# Changing a minibinder against a DUF493 protein

Our target is a DUF493 domain-containing protein from Geovibrionaceae, or possibly one domain of it.

Target sequence: MSETMKELMEFPVIYTFKAMGTNDRKFVNDIKRVFDSKTIDSLIEKPSSKGTYISVSVTTEVADYEELQQIYMSIKNVAGLKYHL

Starting binder sequence: GLVHYEKGRAFVNVTLYDENGKPKGRVTVSVFLKNEKELDELMQILLDFLEDVHDAKSKKEREKVLKKFGKKLVKFVKKYNKGSMPLNITMDVD

Computed backbone of the complex, before any changes:
């Protein structure tokens, strides 16, 4: 994560997190669980063409940079994750 | 990871693999995205790439998948990065 992103973001911000991983109930539910304490503005699931992988996009208000980083760290620890934004 | 997003730019990292499945190099492409729809298109390209790599059962098939992905990525970049920012394409070969 770039220092430039930290310096230019104004909080609170409506942010969309995108996680790609294995297309199974556990992965999707574990991603959703990262956001259990938050109000979710949008949640979108899009599988790959053959259904092997899935993208989970979660839009929510992020209060500050510390919370942004904590959410990224939580997503990184989800089993089955291949990539995130 | 393959993609991260920063200040309206997407950075795409692609690991190139040799015949034995070992990393051989990286391609880094940055693109300026105008909106969420453009990012979603990139994410779908990456998701399908991961699936195609998973489905490839030989090094020859993996090479073909990587070449196809590279072409799609270049085409995507040309489609959406029309002169607003310079493209950074970095390739490291290990």
């Amino acid at each position: 994560m770039s220092e430039t992103m930290k310096e230019l973001m104004e909080f609170p911000v409506i942010y969309t997190f995108k996680a790609m991983g294995t297309n199974d109930r556990k992965f999707v539910n574990d991603i959703k669980r990262v956001f259990d304490s938050k109000t979710i503005d949008s949640l979108i699931e899009k599988p790959s063409s053959k259904g092997t992988y899935i993208s989970v996009s979660v839009t929510t208000e992020v209060a500050d940079y510390e919370e942004l980083q904590q959410i990224y760290m939580s997503i990184k620890n989800v089993a089955g994750l291949k990539y995130h934004l | 990871g393959l993609v991260h997003y920063e200040k309206g730019r997407a950075f795409v990292n692609v690991t190139l693999y040799d015949e034995n499945g070992k990393p051989k190099g990286r391609v880094t492409v940055s693109v300026f995205l105008k909106n969420e729809k453009e990012l979603d298109e990139l994410m779908q390209i990456l998701l399908d790439f991961l699936e195609d790599v998973h489905d490839a059962k030989s090094k020859k098939e993996r090479e073909k998948v990587l070449k196809k992905f590279g072409k799609k990525l270049v085409k995507f970049v040309k489609k959406y990065n029309k002169g607003s920012m310079p493209l950074n394409i970095t390739m490291d070969v290990d």

All structures and binding effects here are model predictions, and experiments might show something different.

## 1. D40→Q

We begin in the binder's first helix, where D40 forms a salt bridge with target K18. D40→Q is predicted to render the binder neither more nor less potent at binding the target. The glutamine only grazes target K18, K46 and S57, so the salt bridge seems dispensable. The starting sequence remains our working design.

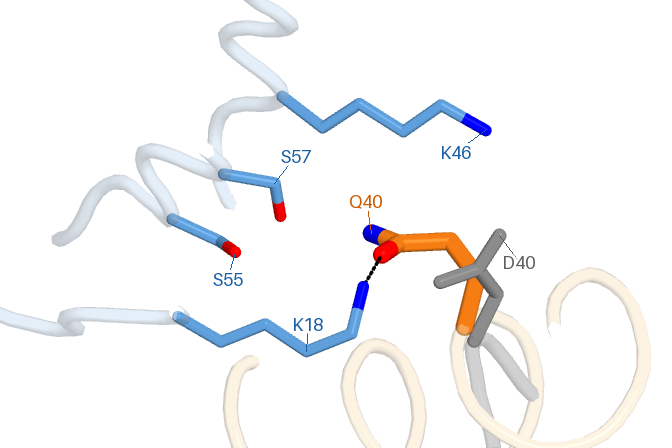
D40→Q beside target K18, K46, S55 and S57, with the old side chain gray, the new one orange and the target's residues blue. In every panel, a dashed line is a polar contact in that particular model; a bond that most other predictions lack is treated as absent in the text.

## 2. D48→S/L50→E

Further along that helix, D48 hydrogen-bonds to target S49, and L50 rests against target Y53. D48→S/L50→E weakens predicted binding, and we drop it. The mutant has no reliable placement on the target. Putting a charge where leucine met an aromatic ring may be costly, but we cannot separate the two changes.

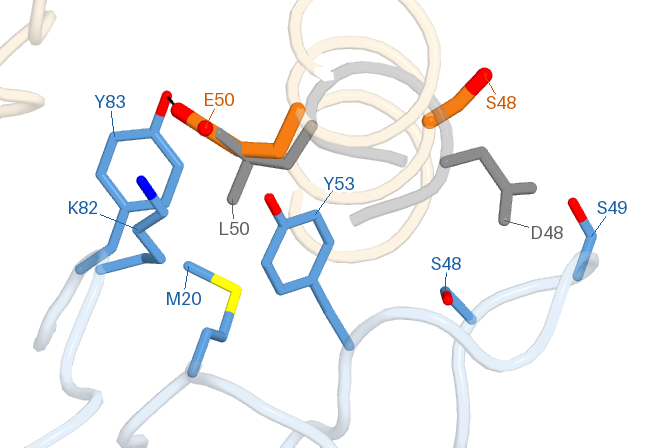
D48→S/L50→E with target M20, S48, S49, Y53, K82 and Y83.

## 3. M43→L/Q44→E

Binder M43 lies against target M20 and L85, while Q44 hydrogen-bonds to the backbone of target P47. Predicted affinity following M43→L/Q44→E decreases relative to the working design. Again the binding position is uncertain. Leucine has less reach than methionine, and glutamate cannot donate a hydrogen bond as glutamine can; either could matter.

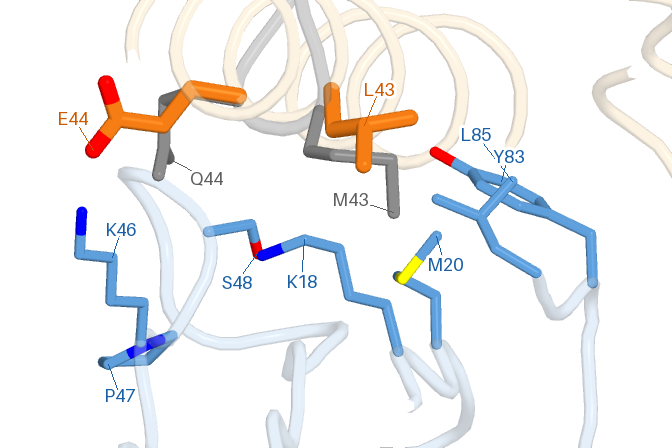
M43→L/Q44→E with target K18, M20, P47 and L85.

## 4. Q44→N/L47→F

Here we pair Q44, with its bond to target P47, and binder L47, which nestles among target M20, P47, S48, Y53 and I54. Q44→N/L47→F renders the binder less potent at binding, by prediction. No trustworthy complex emerges. Perhaps the shorter amide falls short, or the ring crowds a space that suits leucine.

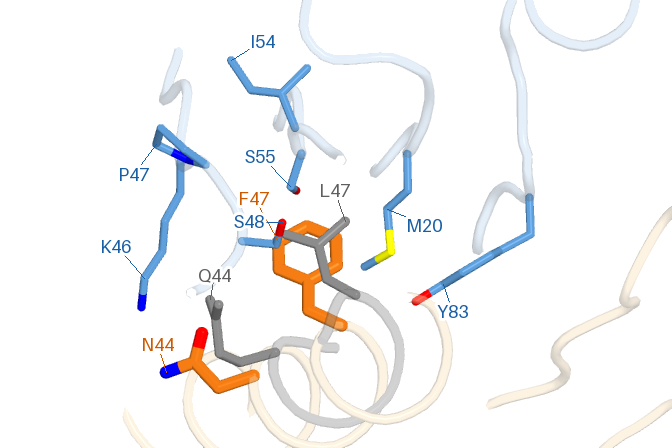
Q44→N/L47→F with target M20, P47, S48 and I54.

## 5. L2→I/E51→M

L2, in the binder's first strand, touches target Y83. Binder E51 hydrogen-bonds along the target's loop from S48 to T52. L2→I/E51→M has essentially no effect on predicted binding, so we keep the working design. The binder repositions: I2 meets target L85, and M51 contacts target M20, S48, Y53, I54 and S55. Nonpolar contact may make up for the lost hydrogen bonds.

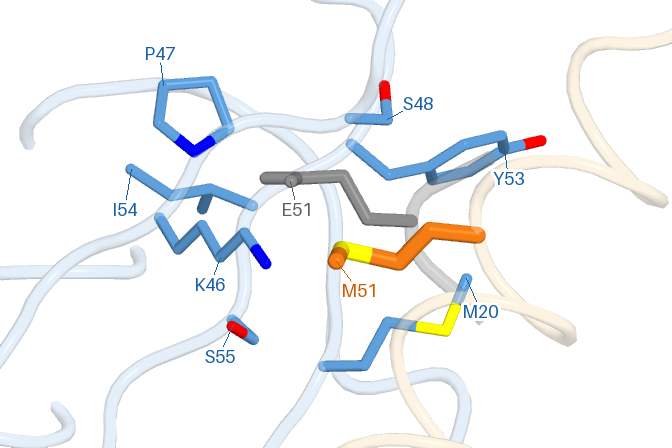
E51→M with target M20, S48, Y53, I54 and S55, the old binder laid onto the new pose.

## 6. L50→V/H54→V

Binder L50 and H54, a helical turn apart, both touch target Y53, and H54 also meets target T52. With L50→V/H54→V, computed affinity falls below that of the working design. We get no dependable structure, so we can only speculate: valine is short and favors helices poorly, and may leave the tyrosine uncovered.

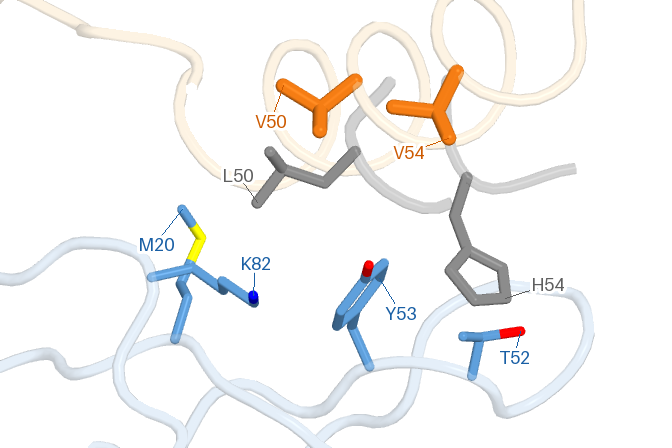
L50→V/H54→V with target M20, T52, Y53 and K82, the mutant laid onto the earlier design's pose.

## 7. L39→A/D40→P

Binder L39 leans on target K18 and L85, and D40 makes the salt bridge with that lysine. L39→A/D40→P is predicted to render the binder far less potent at binding. Its placement is unresolved. Since glutamine was tolerated at 40, the lost charge is an unlikely explanation. Proline probably disturbs the helix, and alanine may leave a gap.

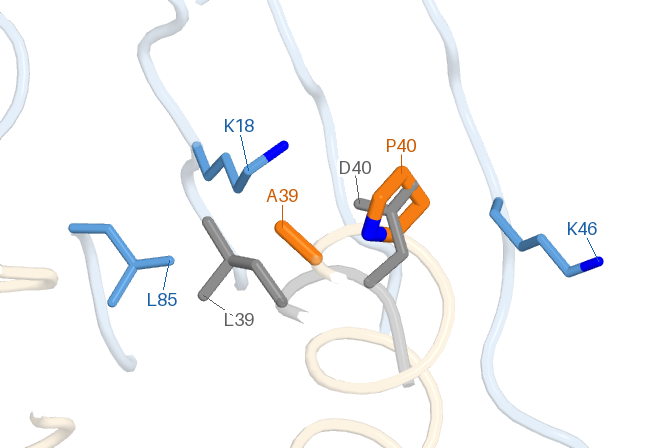
L39→A/D40→P with target K18, K46 and L85.

## 8. M43→W

We return to binder M43, against target M20 and L85. M43→W greatly improves predicted binding, and this mutant becomes the working design. Tryptophan spreads over target K18, A19, M20, Y83, H84 and L85, and hydrogen-bonds to target S55. Its broad ring, carrying an NH donor, plausibly fills a surface that methionine only partly covered.

The binder also shifts. Its L2 leaves target Y83, while I89 and M91 in its fourth strand reach that tyrosine, and T90 forms a backbone hydrogen bond to it. With only one change, we can credit the tryptophan.

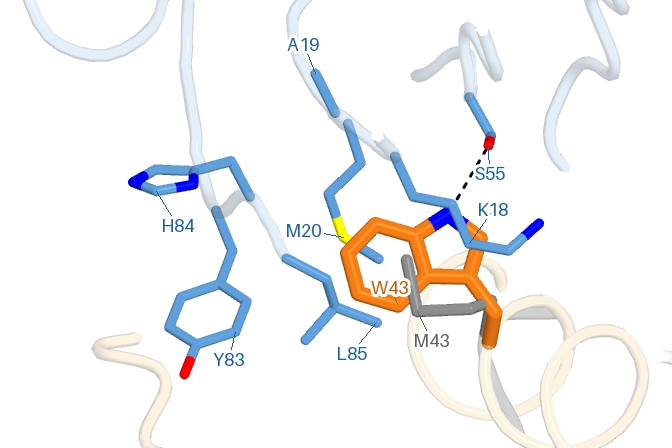
M43→W with target K18, A19, M20, S55, Y83, H84 and L85.

## 9. L46→A/L50→F

Back in the first helix, L46 just brushes target M20, and L50 now touches target Y53 and K82. Predicted affinity following L46→A/L50→F drops sharply from the working design. A46 makes no lasting contact, F50 turns to target M20 and Y83, and the displaced binder loses the contacts of I89 and T90 with Y83. The ring may compete with that strand for room, or alanine may undermine the binder's core.

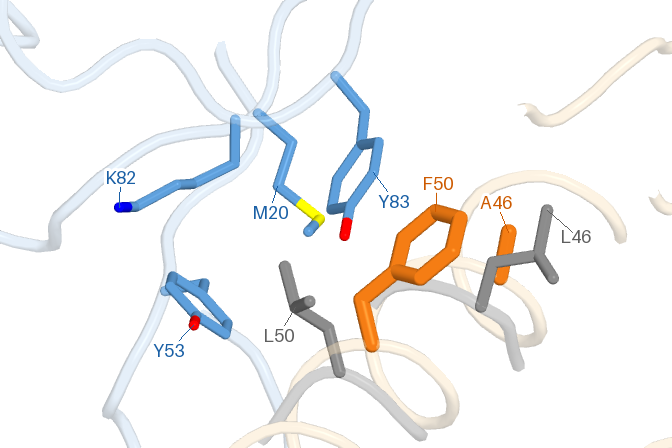
L46→A/L50→F with target M20, Y53, K82 and Y83.

## 10. E51→Q/D94→S

Binder E51 grips the target's S48–T52 loop, while D94, the last residue, has no stable target contact. E51→Q/D94→S is expected to render the binder less potent at binding. S94 stays free. Q51 keeps bonds to target S48 and T52 but loses those to the backbone of S49, K50 and G51, and binder D48 releases target S49 as the pose moves. An amide probably accepts the loop's hydrogen bonds less well than a carboxylate.

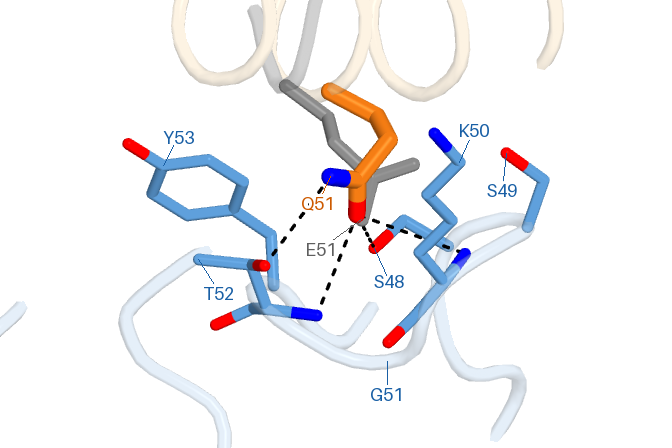
E51→Q with the target's S48–T52 loop and Y53.

## 11. E51→P/I89→K

Now we pair the loop-binding E51 with binder I89, which lies on target Y83 and L85. E51→P/I89→K greatly weakens modelled binding. In a shifted pose, P51 touches only target Y53, and K89 finds no lasting partner. Proline likely strains the helix besides giving up the loop, and lysine is a poor match for a largely nonpolar patch.

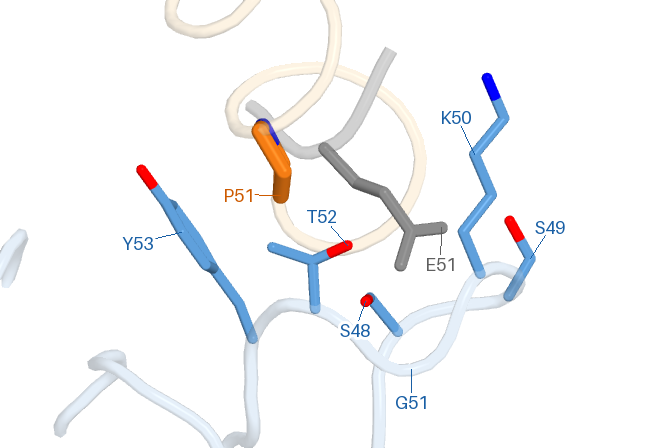
E51→P with the target's S48–T52 loop and Y53.

## 12. Q44→L/E51→D

Binder Q44 bonds to the backbone of target P47, and E51 to the adjoining loop. Against the working design, predicted affinity following Q44→L/E51→D decreases steeply. L44 touches target K46. D51 keeps several loop bonds but loses target G51 and Y53, while binder I89 and T90 let go of target Y83. Charge alone seems insufficient at 51, and reach may matter, though the change at 44 could share the blame.

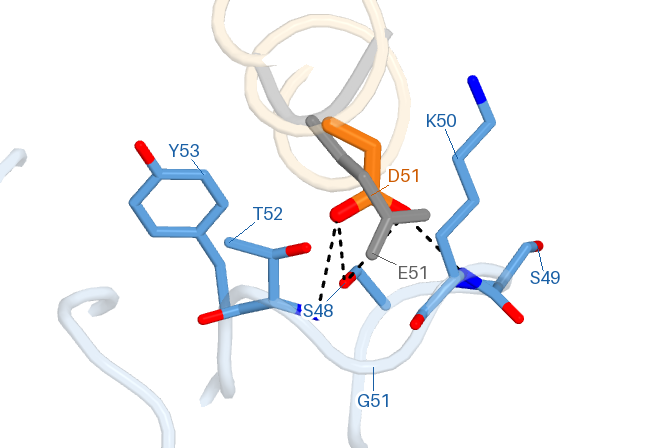
E51→D with the target's S48–T52 loop and Y53.

## 13. E41→M/P86→Y

E41, in the binder's first helix, has no persistent target contact, and P86, in its fourth strand, touches target M5. E41→M/P86→Y is predicted to render the binder more potent at binding, and we carry both changes forward. Neither new residue holds a steady contact with the target, so the contacts leave this gain unexplained.

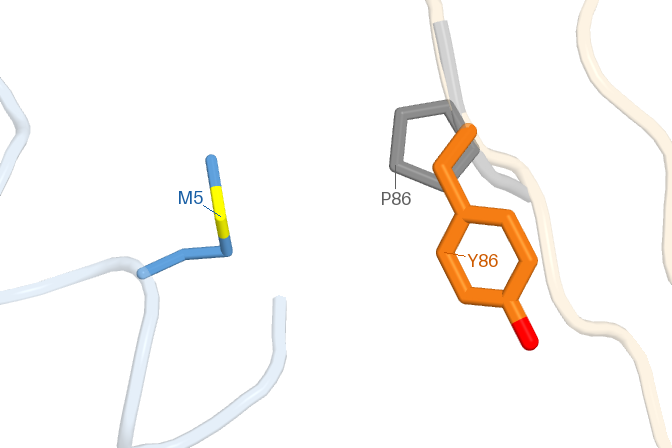
P86→Y with target M5.

## 14. E36→K/D48→M

In the first helix, E36 now hydrogen-bonds to target T16, and D48 to target S49. E36→K/D48→M weakens computed binding, and we set it aside. K36 touches T16 but brings a positive charge close to target K18, and M48 has no lasting partner. Repulsion and lost hydrogen bonds are both plausible causes.

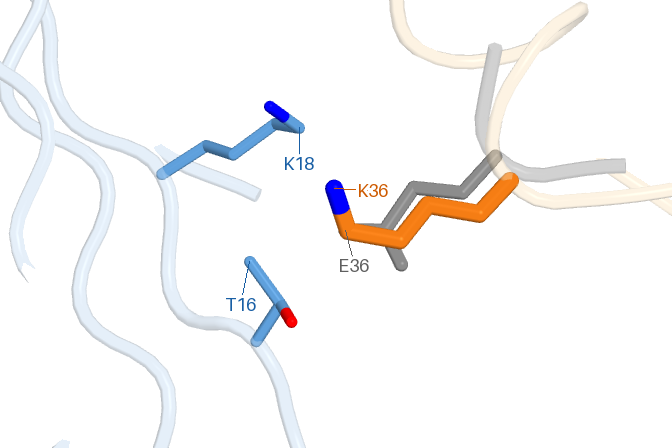
E36→K with target T16 and K18.

## 15. F69→Y/T90→N

F69, in the binder's second helix, makes no regular target contact, while T90 has a backbone hydrogen bond with target Y83. Predicted affinity following F69→Y/T90→N increases over the working design, so we adopt both changes. N90 keeps the same bond, and Y69 stays off the target. The benefit may arise within the binder, since the contacts do not account for it.

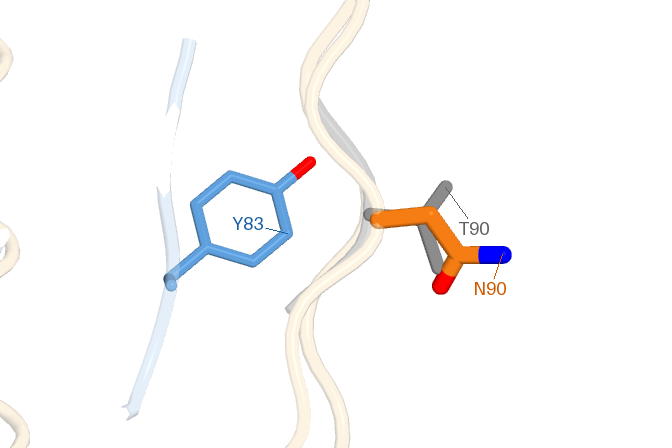
T90→N with target Y83.

## 16. L39→F/I89→V

Binder L39 and I89 both touch target L85; L39 also meets target K18, and I89 target Y83. L39→F/I89→V is predicted to render the binder much less potent at binding, and we discard it. F39 keeps the same partners, but V89 loses hold. The binder shifts, breaking the salt bridge from its D55 to target K50. Added bulk at 39 or shorter reach at 89 may unsettle the fit.

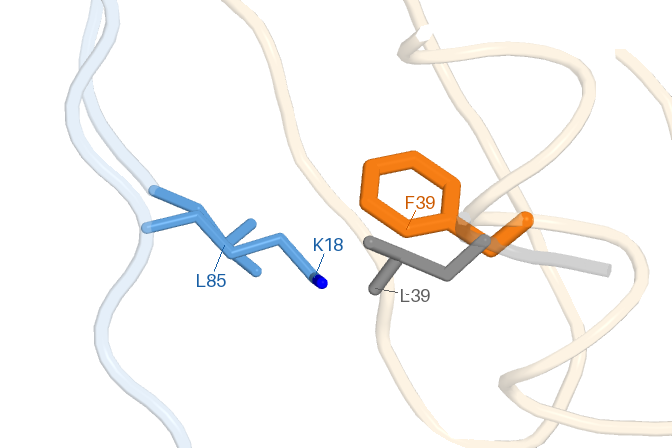
L39→F with target K18 and L85.

## What this target wants

Our best design is mutant 15, which carries E41→M/M43→W/F69→Y/P86→Y/T90→N. Its interface is modelled with confidence, and its predicted binding is far stronger than at the start.

Final binder sequence: GLVHYEKGRAFVNVTLYDENGKPKGRVTVSVFLKNEKELDMLWQILLDFLEDVHDAKSKKEREKVLKKYGKKLVKFVKKYNKGSMYLNINMDVD

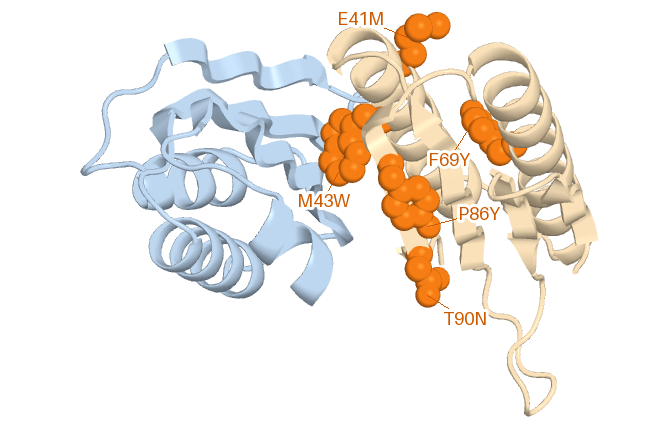
The final complex, with the target pale blue, the binder pale orange and side chains that differ from the start as orange spheres.

The predictions favor a helix laid across the target's strands, with tryptophan at binder position 43 covering the surface around target M20 and L85. Around it they favor leucines at 39, 47 and 50, histidine at 54, and a fourth strand that brings I89, the backbone of 90 and M91 to target Y83. Apart from the tryptophan, these preferences rest on paired changes or contacts alone.

At the target's S48–T52 loop, they favor D48 and E51 as hydrogen-bond acceptors, although methionine at 51 was tolerated in an early pair. The charge at 40 looks optional. The pairs M41/Y86 and Y69/N90 are worth keeping, even without a clear mechanism.

The predictions argue against proline within the binding helix, an added positive charge near target K18, and charged, shorter or bulkier replacements for the interface leucines and I89.